Swaps in an antibody Fv against a Streptococcus suis DUF1310 family protein

Target: MRKIVEEQLKYLDNEALSEEGLIKTYEIDDSSIIHSPMGGISFNIFLNSDRKLRVVFELEKDSNTGKIEYSGGGYSSEVKKLVGEINND

Starting Fv, numbered sequentially along each chain: VH: QVQLVQSGAEVKKPGSSVKVSCKASGGTLSNYAVSWVRQAPGQGLEWMGGIIFISGTANYAQKFQGRVTITADESTSTAYMELSSLRSEDTAVYYCARGTVHRTLLGLLIQLKLDIWGQGTTVTVSS VL: QSALTQPASVSASPGQSITISCTGTSSGVRRLRFVSWYQQHPGKAPKLLIFDVSKRPSGVSHRFSGSKSGNTASLTISGLQAEDEADYYCASAKGDNTIVFGTGTKVTVL

Computed backbone of the complex, before any changes:
Amino acid sequence: MRKIVEEQLKYLDNEALSEEGLIKTYEIDDSSIIHSPMGGISFNIFLNSDRKLRVVFELEKDSNTGKIEYSGGGYSSEVKKLVGEINND
Amino acid sequence: QVQLVQSGAEVKKPGSSVKVSCKASGGTLSNYAVSWVRQAPGQGLEWMGGIIFISGTANYAQKFQGRVTITADESTSTAYMELSSLRSEDTAVYYCARGTVHRTLLGLLIQLKLDIWGQGTTVTVSS
Amino acid sequence: QSALTQPASVSASPGQSITISCTGTSSGVRRLRFVSWYQQHPGKAPKLLIFDVSKRPSGVSHRFSGSKSGNTASLTISGLQAEDEADYYCASAKGDNTIVFGTGTKVTVL
């Protein structure tokens, strides 16, 4: 779970979780965790200790490999503003 | 075990078009992208464009926009690149290469892991 | 579309180490993303050496290593061997799924 989160954050900001990054920290919102009957999990995280910087994760179990993988998600407009400049190459 | 097999060499006249095929054997391209990269004699690698198989979305280098068309046939695991209005400067070896595609918070992204390359197709444009 | 600059050539003797740079420009690739490196021997298709800046695919020698600092990526070849004489290209991908190759570096083993 944390490995998938950290990989995805680096797609938004390739310096994420470092002093040079715009994304410096994250916290999993434990109260947001929902398990699905098919073995999936969804949850929120908050970036930089700011509840407006919300990212939603949906993970699913691959029926062929049994591994939990990133399936989808989204992020708040505040996250889009935070990282939008660095994603405009 | 997967190999990319390209169509054979072609000699073309200026102003004509060429269509090169790239077929996967020993596997499929369903979860991958195919890039087209050319190399003129004595020159470096030049990315022309690519296509993500599951979405059918093609992207092109600005230089080739309007002259190149990249398509995919998922049922035969074959990608195609067609270059129109050929000039002598288009004389090159044309490669296809398979790249990994990831689902990300930014959408489907090519990871830039071109791990399998076709053998190359020589296209010669001469009058 | 030469947005990634590499030295034209590098040479060294067997057993030495070399480093090849790959630098983005402000007018092209401002941030290096998903850096990969390719080796090409004469008359052959390129071969993937390094992806994601520093990861080696299976079957690639540990003598090849990659790194990045700022807007410059580096490929290091340690313990240089005659078979390493080839052309080397970096590449970077953009968020719009377009790819840019570097200008290429000819490595000569003396």

All structures and binding effects described here come from a computer model, and none is measured.

1. Q: VH Thr104, in CDR-H3, rests against target Tyr11. What happens when it is swapped to Gln?

A: Predicted affinity decreases, so the starting design remains the running best. The model cannot place this variant on the target with confidence. A compact, branched threonine may fit beside the tyrosine ring better than a longer, more flexible glutamine.

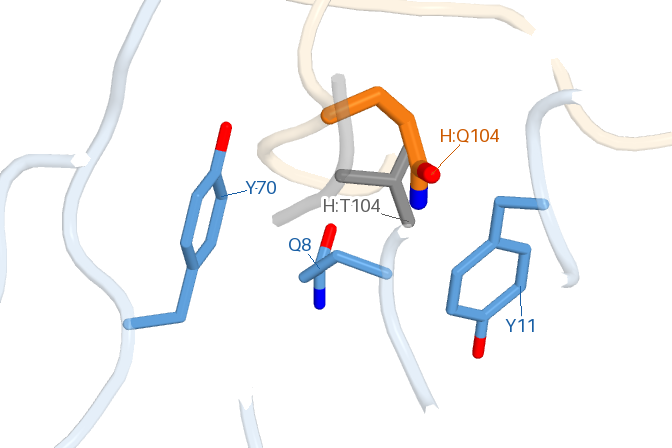
VH Thr104 to Gln near target Gln8, Tyr11 and Tyr70, with the old side chain gray, the new one orange and target residues blue. Here and below, any dashes link polar atoms that lie close in one sampled model; a bond that most other predictions lack is treated as absent in the text.

2. Q: VH Arg103 lies against target Tyr70 and makes a backbone hydrogen bond to target Gln8. What does Arg103 to Gly do?

A: The swap is predicted to impair binding and is dropped. No reliable pose emerges. Glycine has no side chain to lay on Tyr70 and may also loosen the loop, either of which could explain the loss.

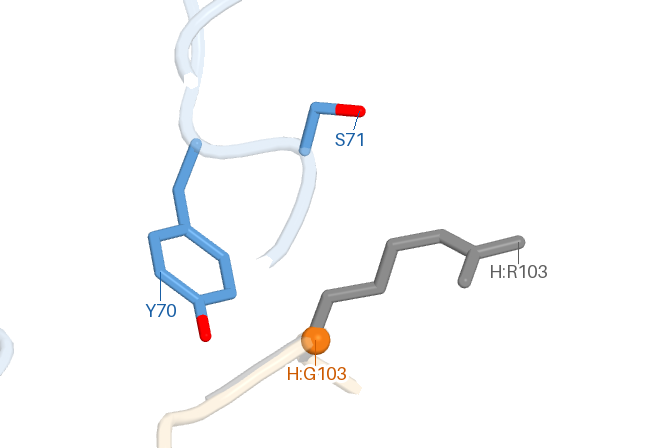
VH Arg103 to Gly, with target Tyr70 and Ser71.

3. Q: VH Gln111, further along CDR-H3, has no lasting contact with the target. How does Gln111 to Asp fare?

A: It is expected to enhance affinity, and the variant becomes the running best. Asp111 makes no stable contact either, so any benefit is presumably indirect, perhaps through loop shape or charge.

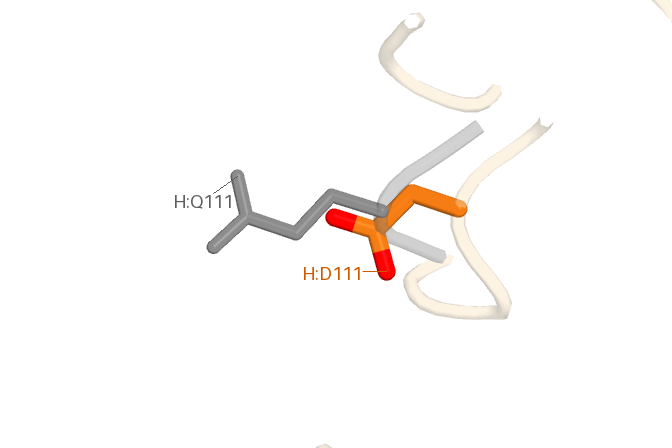
VH Gln111 to Asp, with no target residue close enough to draw.

4. Q: VH Leu109, in CDR-H3, only grazes target Tyr11. What is the effect of Leu109 to Met?

A: Predicted affinity is about the same, and leucine stays. The flexible methionine settles against Tyr11, but VH Leu105 loses its contact with target Gly74. The gain and loss may offset each other.

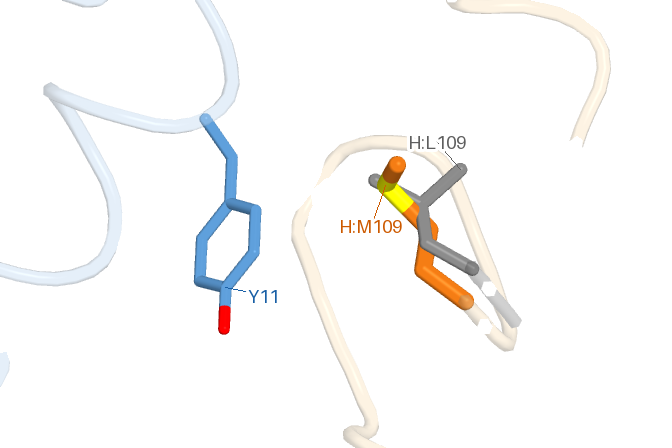
VH Leu109 to Met, beside target Tyr11.

5. Q: VL Gly28, in CDR-L1, brushes target Asp89. What follows from Gly28 to Arg?

A: The predicted effect is positive, and Arg28 joins the running best. It lightly touches target Glu85 and Asn88. A positive charge may suit this acidic end of the target, although no salt bridge is seen.

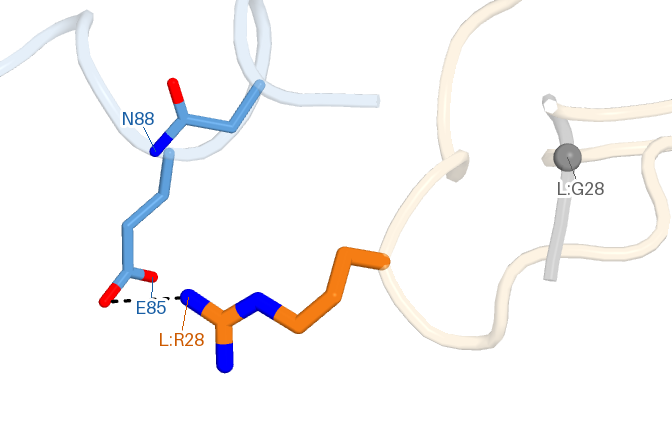
VL Gly28 to Arg near target Glu85 and Asn88, with the old binder laid onto the new pose.

6. Q: Neither VH Thr100 nor VH Leu112, both in CDR-H3, touches the target consistently. What if Thr100 goes to Glu and Leu112 to Pro?

A: The pair is computed to be favorable, and both swaps are carried forward. Neither new residue forms a lasting contact. Proline might stiffen the loop, but the contacts offer no explanation, and neither swap can be credited alone.

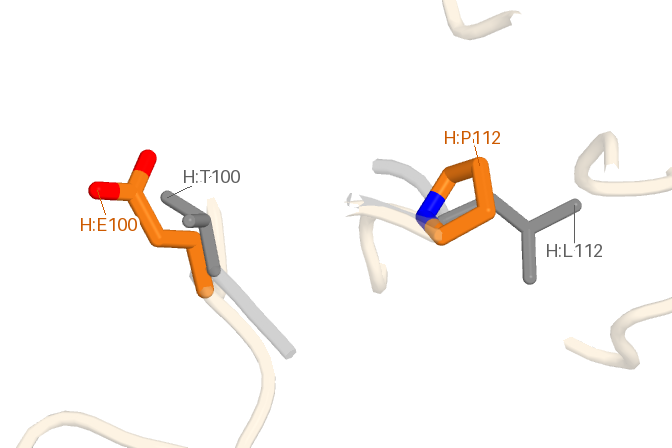
VH Thr100 to Glu and Leu112 to Pro, with no target residue near enough to show.

7. Q: In CDR-L1, VL Arg30 has no stable target contact, while VL Arg33 lies against target Tyr11 and hydrogen-bonds to its backbone. What comes of Arg30 to Asn with Arg33 to Phe?

A: Predicted binding hardly changes, and neither swap is kept. Phe33 still leans on Tyr11 but lacks the hydrogen bond, and Asn30 skims target Ile86 and Asn88. VH Leu106 gains contact with Tyr11 as VH His102 loses it, and VL Arg31 meets target Asn14. The hydrogen bond seems dispensable, at least with these rearrangements.

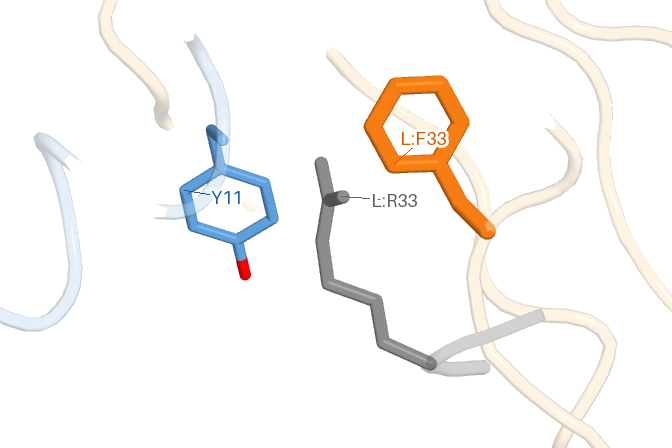
VL Arg33 to Phe beside target Tyr11, with the old binder superposed on the new pose.

8. Q: VH Arg103 engages target Gln8 and Tyr70, and VH Leu106 sits against target Leu12 and Asn87. How does Arg103 to Met with Leu106 to Phe compare?

A: Predicted affinity decreases sharply, and the running best stands. Yet Met103 keeps the old contacts and adds target Ser71, while Phe106 keeps its own and adds target Tyr75. The lost charge or the bulkier ring could be responsible, but the contacts do not account for the drop.

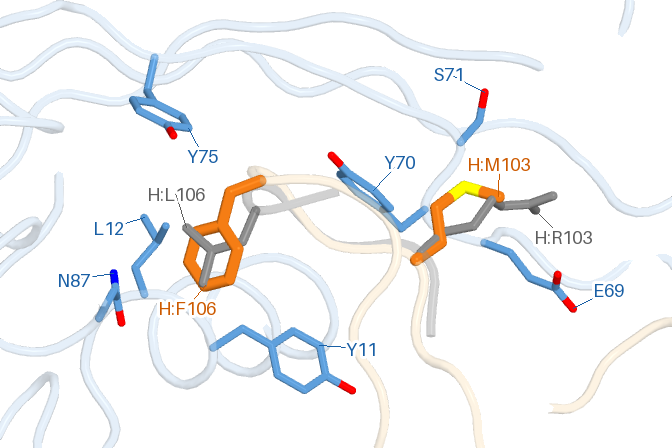
VH Arg103 to Met and Leu106 to Phe, among target Tyr11, Leu12, Glu69, Tyr70, Ser71, Tyr75 and Asn87.

9. Q: VL Phe34, in CDR-L1, rests on target Tyr11. What does Phe34 to His change?

A: The predicted effect is neutral, so Phe34 remains. Histidine also lies against Tyr11, suggesting that this spot tolerates a smaller, more polar ring.

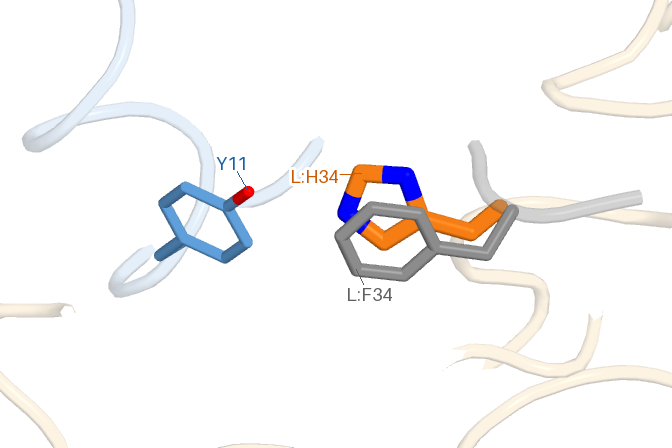
VL Phe34 to His, next to target Tyr11.

10. Q: VH Leu105 nestles between target Gln8 and Leu12 on a helix and Val55, Phe57, Tyr70, Gly73, Gly74 and Tyr75 on strands, with a backbone hydrogen bond to Gln8. What happens with Leu105 to Val?

A: This swap is expected to reduce affinity and is set aside. Valine keeps the Gln8 bond and adds a backbone bond to Tyr70, and VL Arg31 gains a salt bridge to target Glu15. However, Val105 packs only against Gln8, Leu12 and Tyr70. It is probably too short to fill this largely hydrophobic pocket, and the new polar contacts do not appear to compensate.

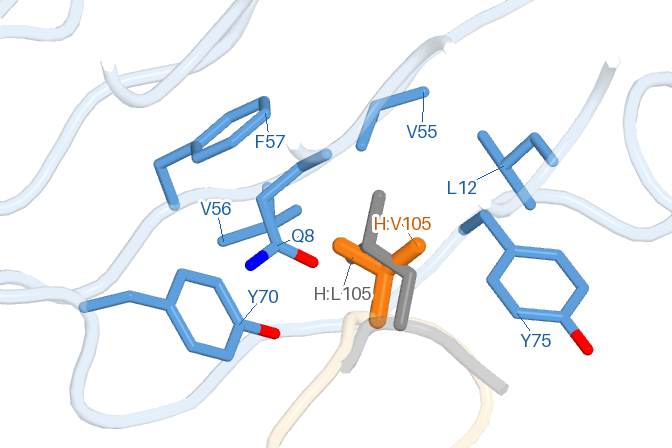
VH Leu105 to Val, with target Gln8, Leu12, Val55, Val56, Phe57, Tyr70 and Tyr75.

11. Q: VL Ser27, in CDR-L1, makes no persistent target contact. What is the result of Ser27 to Trp?

A: Predicted affinity holds roughly level, and serine is retained. Even the large indole finds no lasting contact, so this position probably lies outside the interface.

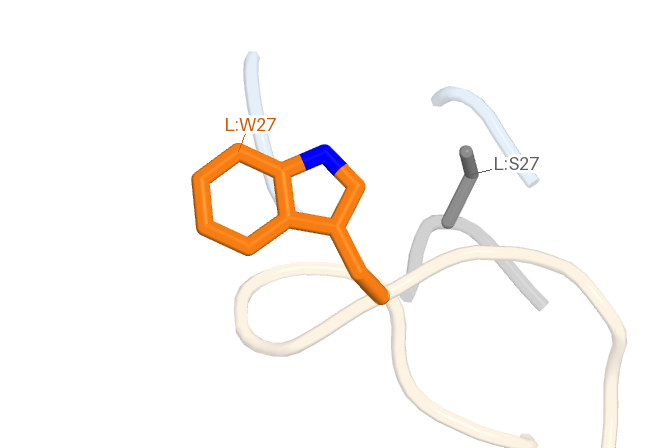
VL Ser27 to Trp, with the old binder laid onto the new pose and no target residue close enough to draw.

12. Q: VL Lys94, in CDR-L3, now just brushes target Asp89. How does Lys94 to Leu turn out?

A: The computed effect is negligible, and lysine stays. Leucine has no stable contact with the target. The glancing encounter between opposite charges apparently contributes little.

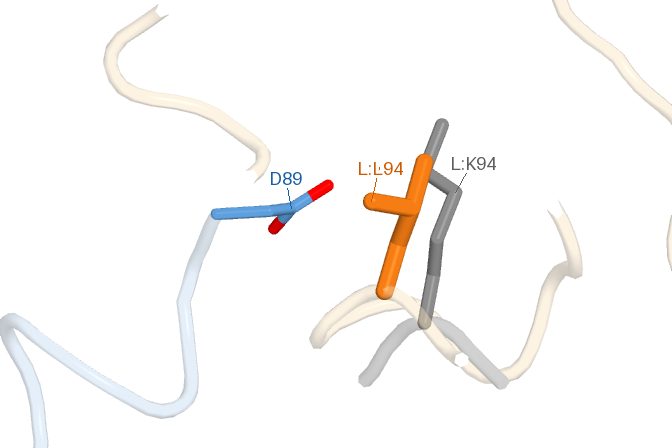
VL Lys94 to Leu, with target Asp89.

13. Q: VL Arg30 has no regular partner on the target. What does Arg30 to Lys do?

A: Binding is predicted to be much the same, and the swap is not adopted. Lysine preserves the charge and grazes target Asn14 and Glu15, probably too lightly to matter.

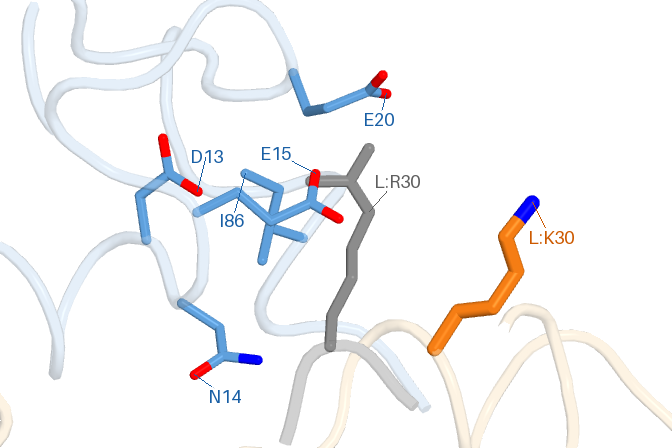
VL Arg30 to Lys, near target Asp13, Asn14, Glu15, Glu20 and Ile86.

14. Q: VH Leu106 contacts target Leu12 and Asn87, and VL Phe34 contacts target Tyr11. What if Leu106 goes to Phe and Phe34 to Trp?

A: The predicted effect is strongly negative, and both swaps are discarded. Phe106 touches target Tyr11, Leu12, Tyr75 and Ile86 but leaves Asn87. Trp34 stays on Tyr11, and VL Gln1 reaches target Asp89. Phe106 is a suspect because it also features in variant 8, though the larger Trp34 could contribute.

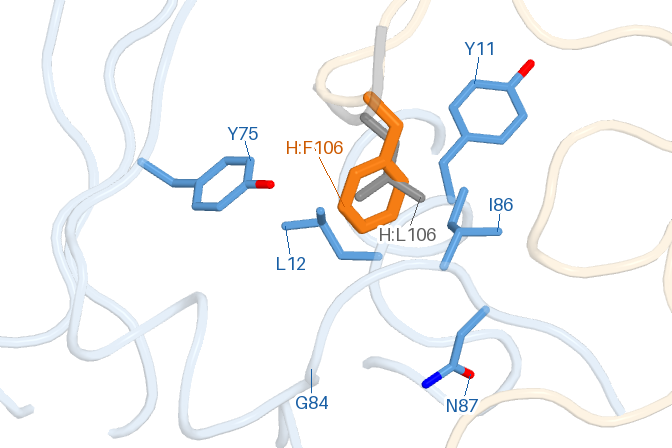
VH Leu106 to Phe, among target Tyr11, Leu12, Tyr75, Gly84, Ile86 and Asn87.

15. Q: VH Leu105 occupies the pocket between helix and strands, and VH Leu106 lies against target Leu12 and Asn87. What follows from Leu105 to Pro with Leu106 to Phe?

A: The pair is computed to be highly unfavorable and is not kept. The model finds no dependable pose. Proline lacks leucine's reach, removes a backbone NH and constrains the loop, all plausible costs, but its effect cannot be separated from that of Phe106.

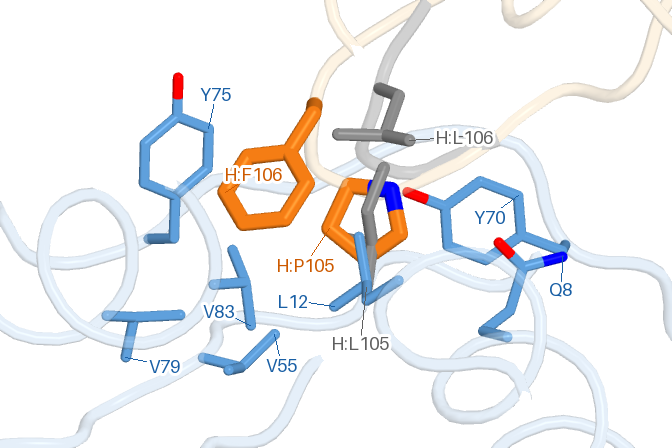
VH Leu105 to Pro and Leu106 to Phe, with target Gln8, Leu12, Val55, Tyr70, Tyr75, Val79 and Val83.

16. Q: VH Leu105 reaches across its pocket to the target's strands, while VL Ser27 has no lasting contact. How do Leu105 to Ile and Ser27 to Asn fare together?

A: They are predicted to impair binding, leaving the running best unchanged. Ile105 keeps the backbone bond to target Gln8 but packs only against Leu12 and Tyr75, and VH Arg103 loses its hold on Gln8 and Tyr70. Asn27 makes no stable contact, so Ile105 is the likelier cause. Like valine, it branches close to the backbone, which may fit the pocket poorly.

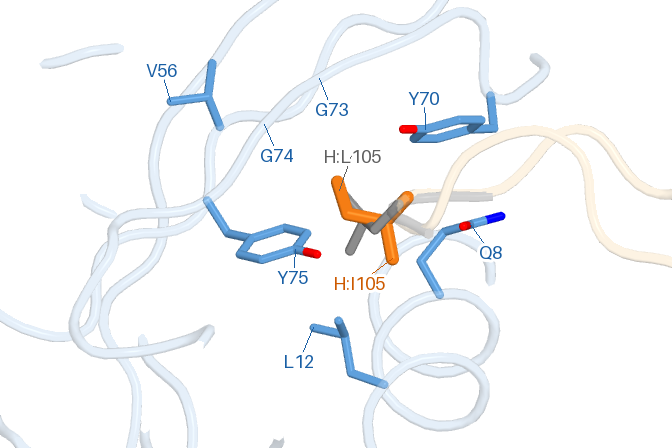
VH Leu105 to Ile, with target Gln8, Leu12, Val56, Tyr70, Gly73, Gly74 and Tyr75.

17. Q: VL Phe34 lies against target Tyr11. What is the effect of Phe34 to Leu?

A: Predicted affinity is essentially unchanged, and Phe34 stays. Leucine only skims Tyr11, while VL Val29 gains contact with target Ile86. A ring seems optional here, perhaps because the new contact compensates.

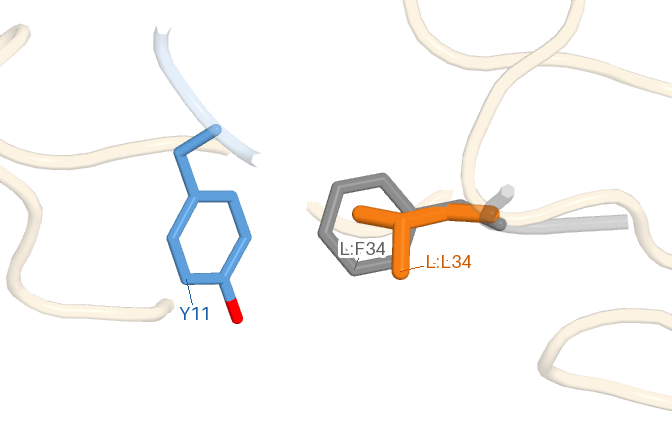
VL Phe34 to Leu, beside target Tyr11.

The overall best is variant 6, carrying VH Thr100 to Glu, Gln111 to Asp and Leu112 to Pro, plus VL Gly28 to Arg. It is predicted to bind far better than the starting design, and its modelled interface is moderately confident.

Final sequences: VH: QVQLVQSGAEVKKPGSSVKVSCKASGGTLSNYAVSWVRQAPGQGLEWMGGIIFISGTANYAQKFQGRVTITADESTSTAYMELSSLRSEDTAVYYCARGEVHRTLLGLLIDPKLDIWGQGTTVTVSS VL: QSALTQPASVSASPGQSITISCTGTSSRVRRLRFVSWYQQHPGKAPKLLIFDVSKRPSGVSHRFSGSKSGNTASLTISGLQAEDEADYYCASAKGDNTIVFGTGTKVTVL

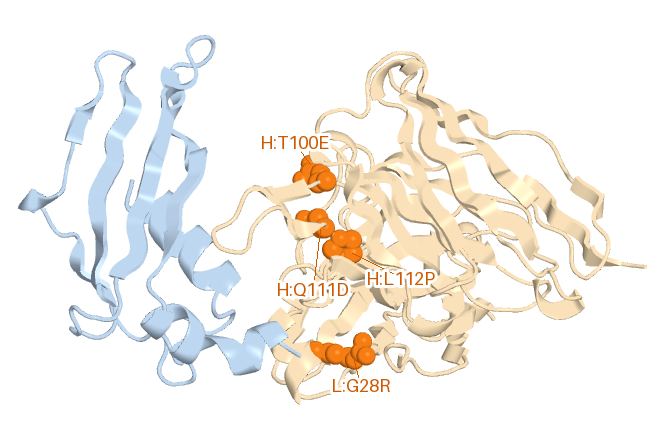
The whole final complex, with the target pale blue, the binder pale orange and side chains that differ from the start as orange spheres.

Against this target, the predictions favor an interface built on VH residues 103 to 106. Position 105 wants leucine, filling the pocket between target Leu12 and the strands while its backbone bonds to Gln8. Arginine at 103 against Tyr70, a compact threonine at 104 against Tyr11, and leucine at 106 against Leu12 and Asn87 are best retained. VH His102, VL Arg33 and VL Phe34 also contact Tyr11, and the two VL positions tolerate some substitution.

The predicted gains come from outside this core: two acidic residues and a proline elsewhere in CDR-H3, and an arginine at VL 28 near the target's acidic end. The predictions argue against Gly at VH 103, Gln at 104, and shorter or beta-branched side chains at 105. Phe at VH 106 is also best avoided: it is never tested alone, but every variant carrying it is computed to be far less favorable, even where it adds contacts.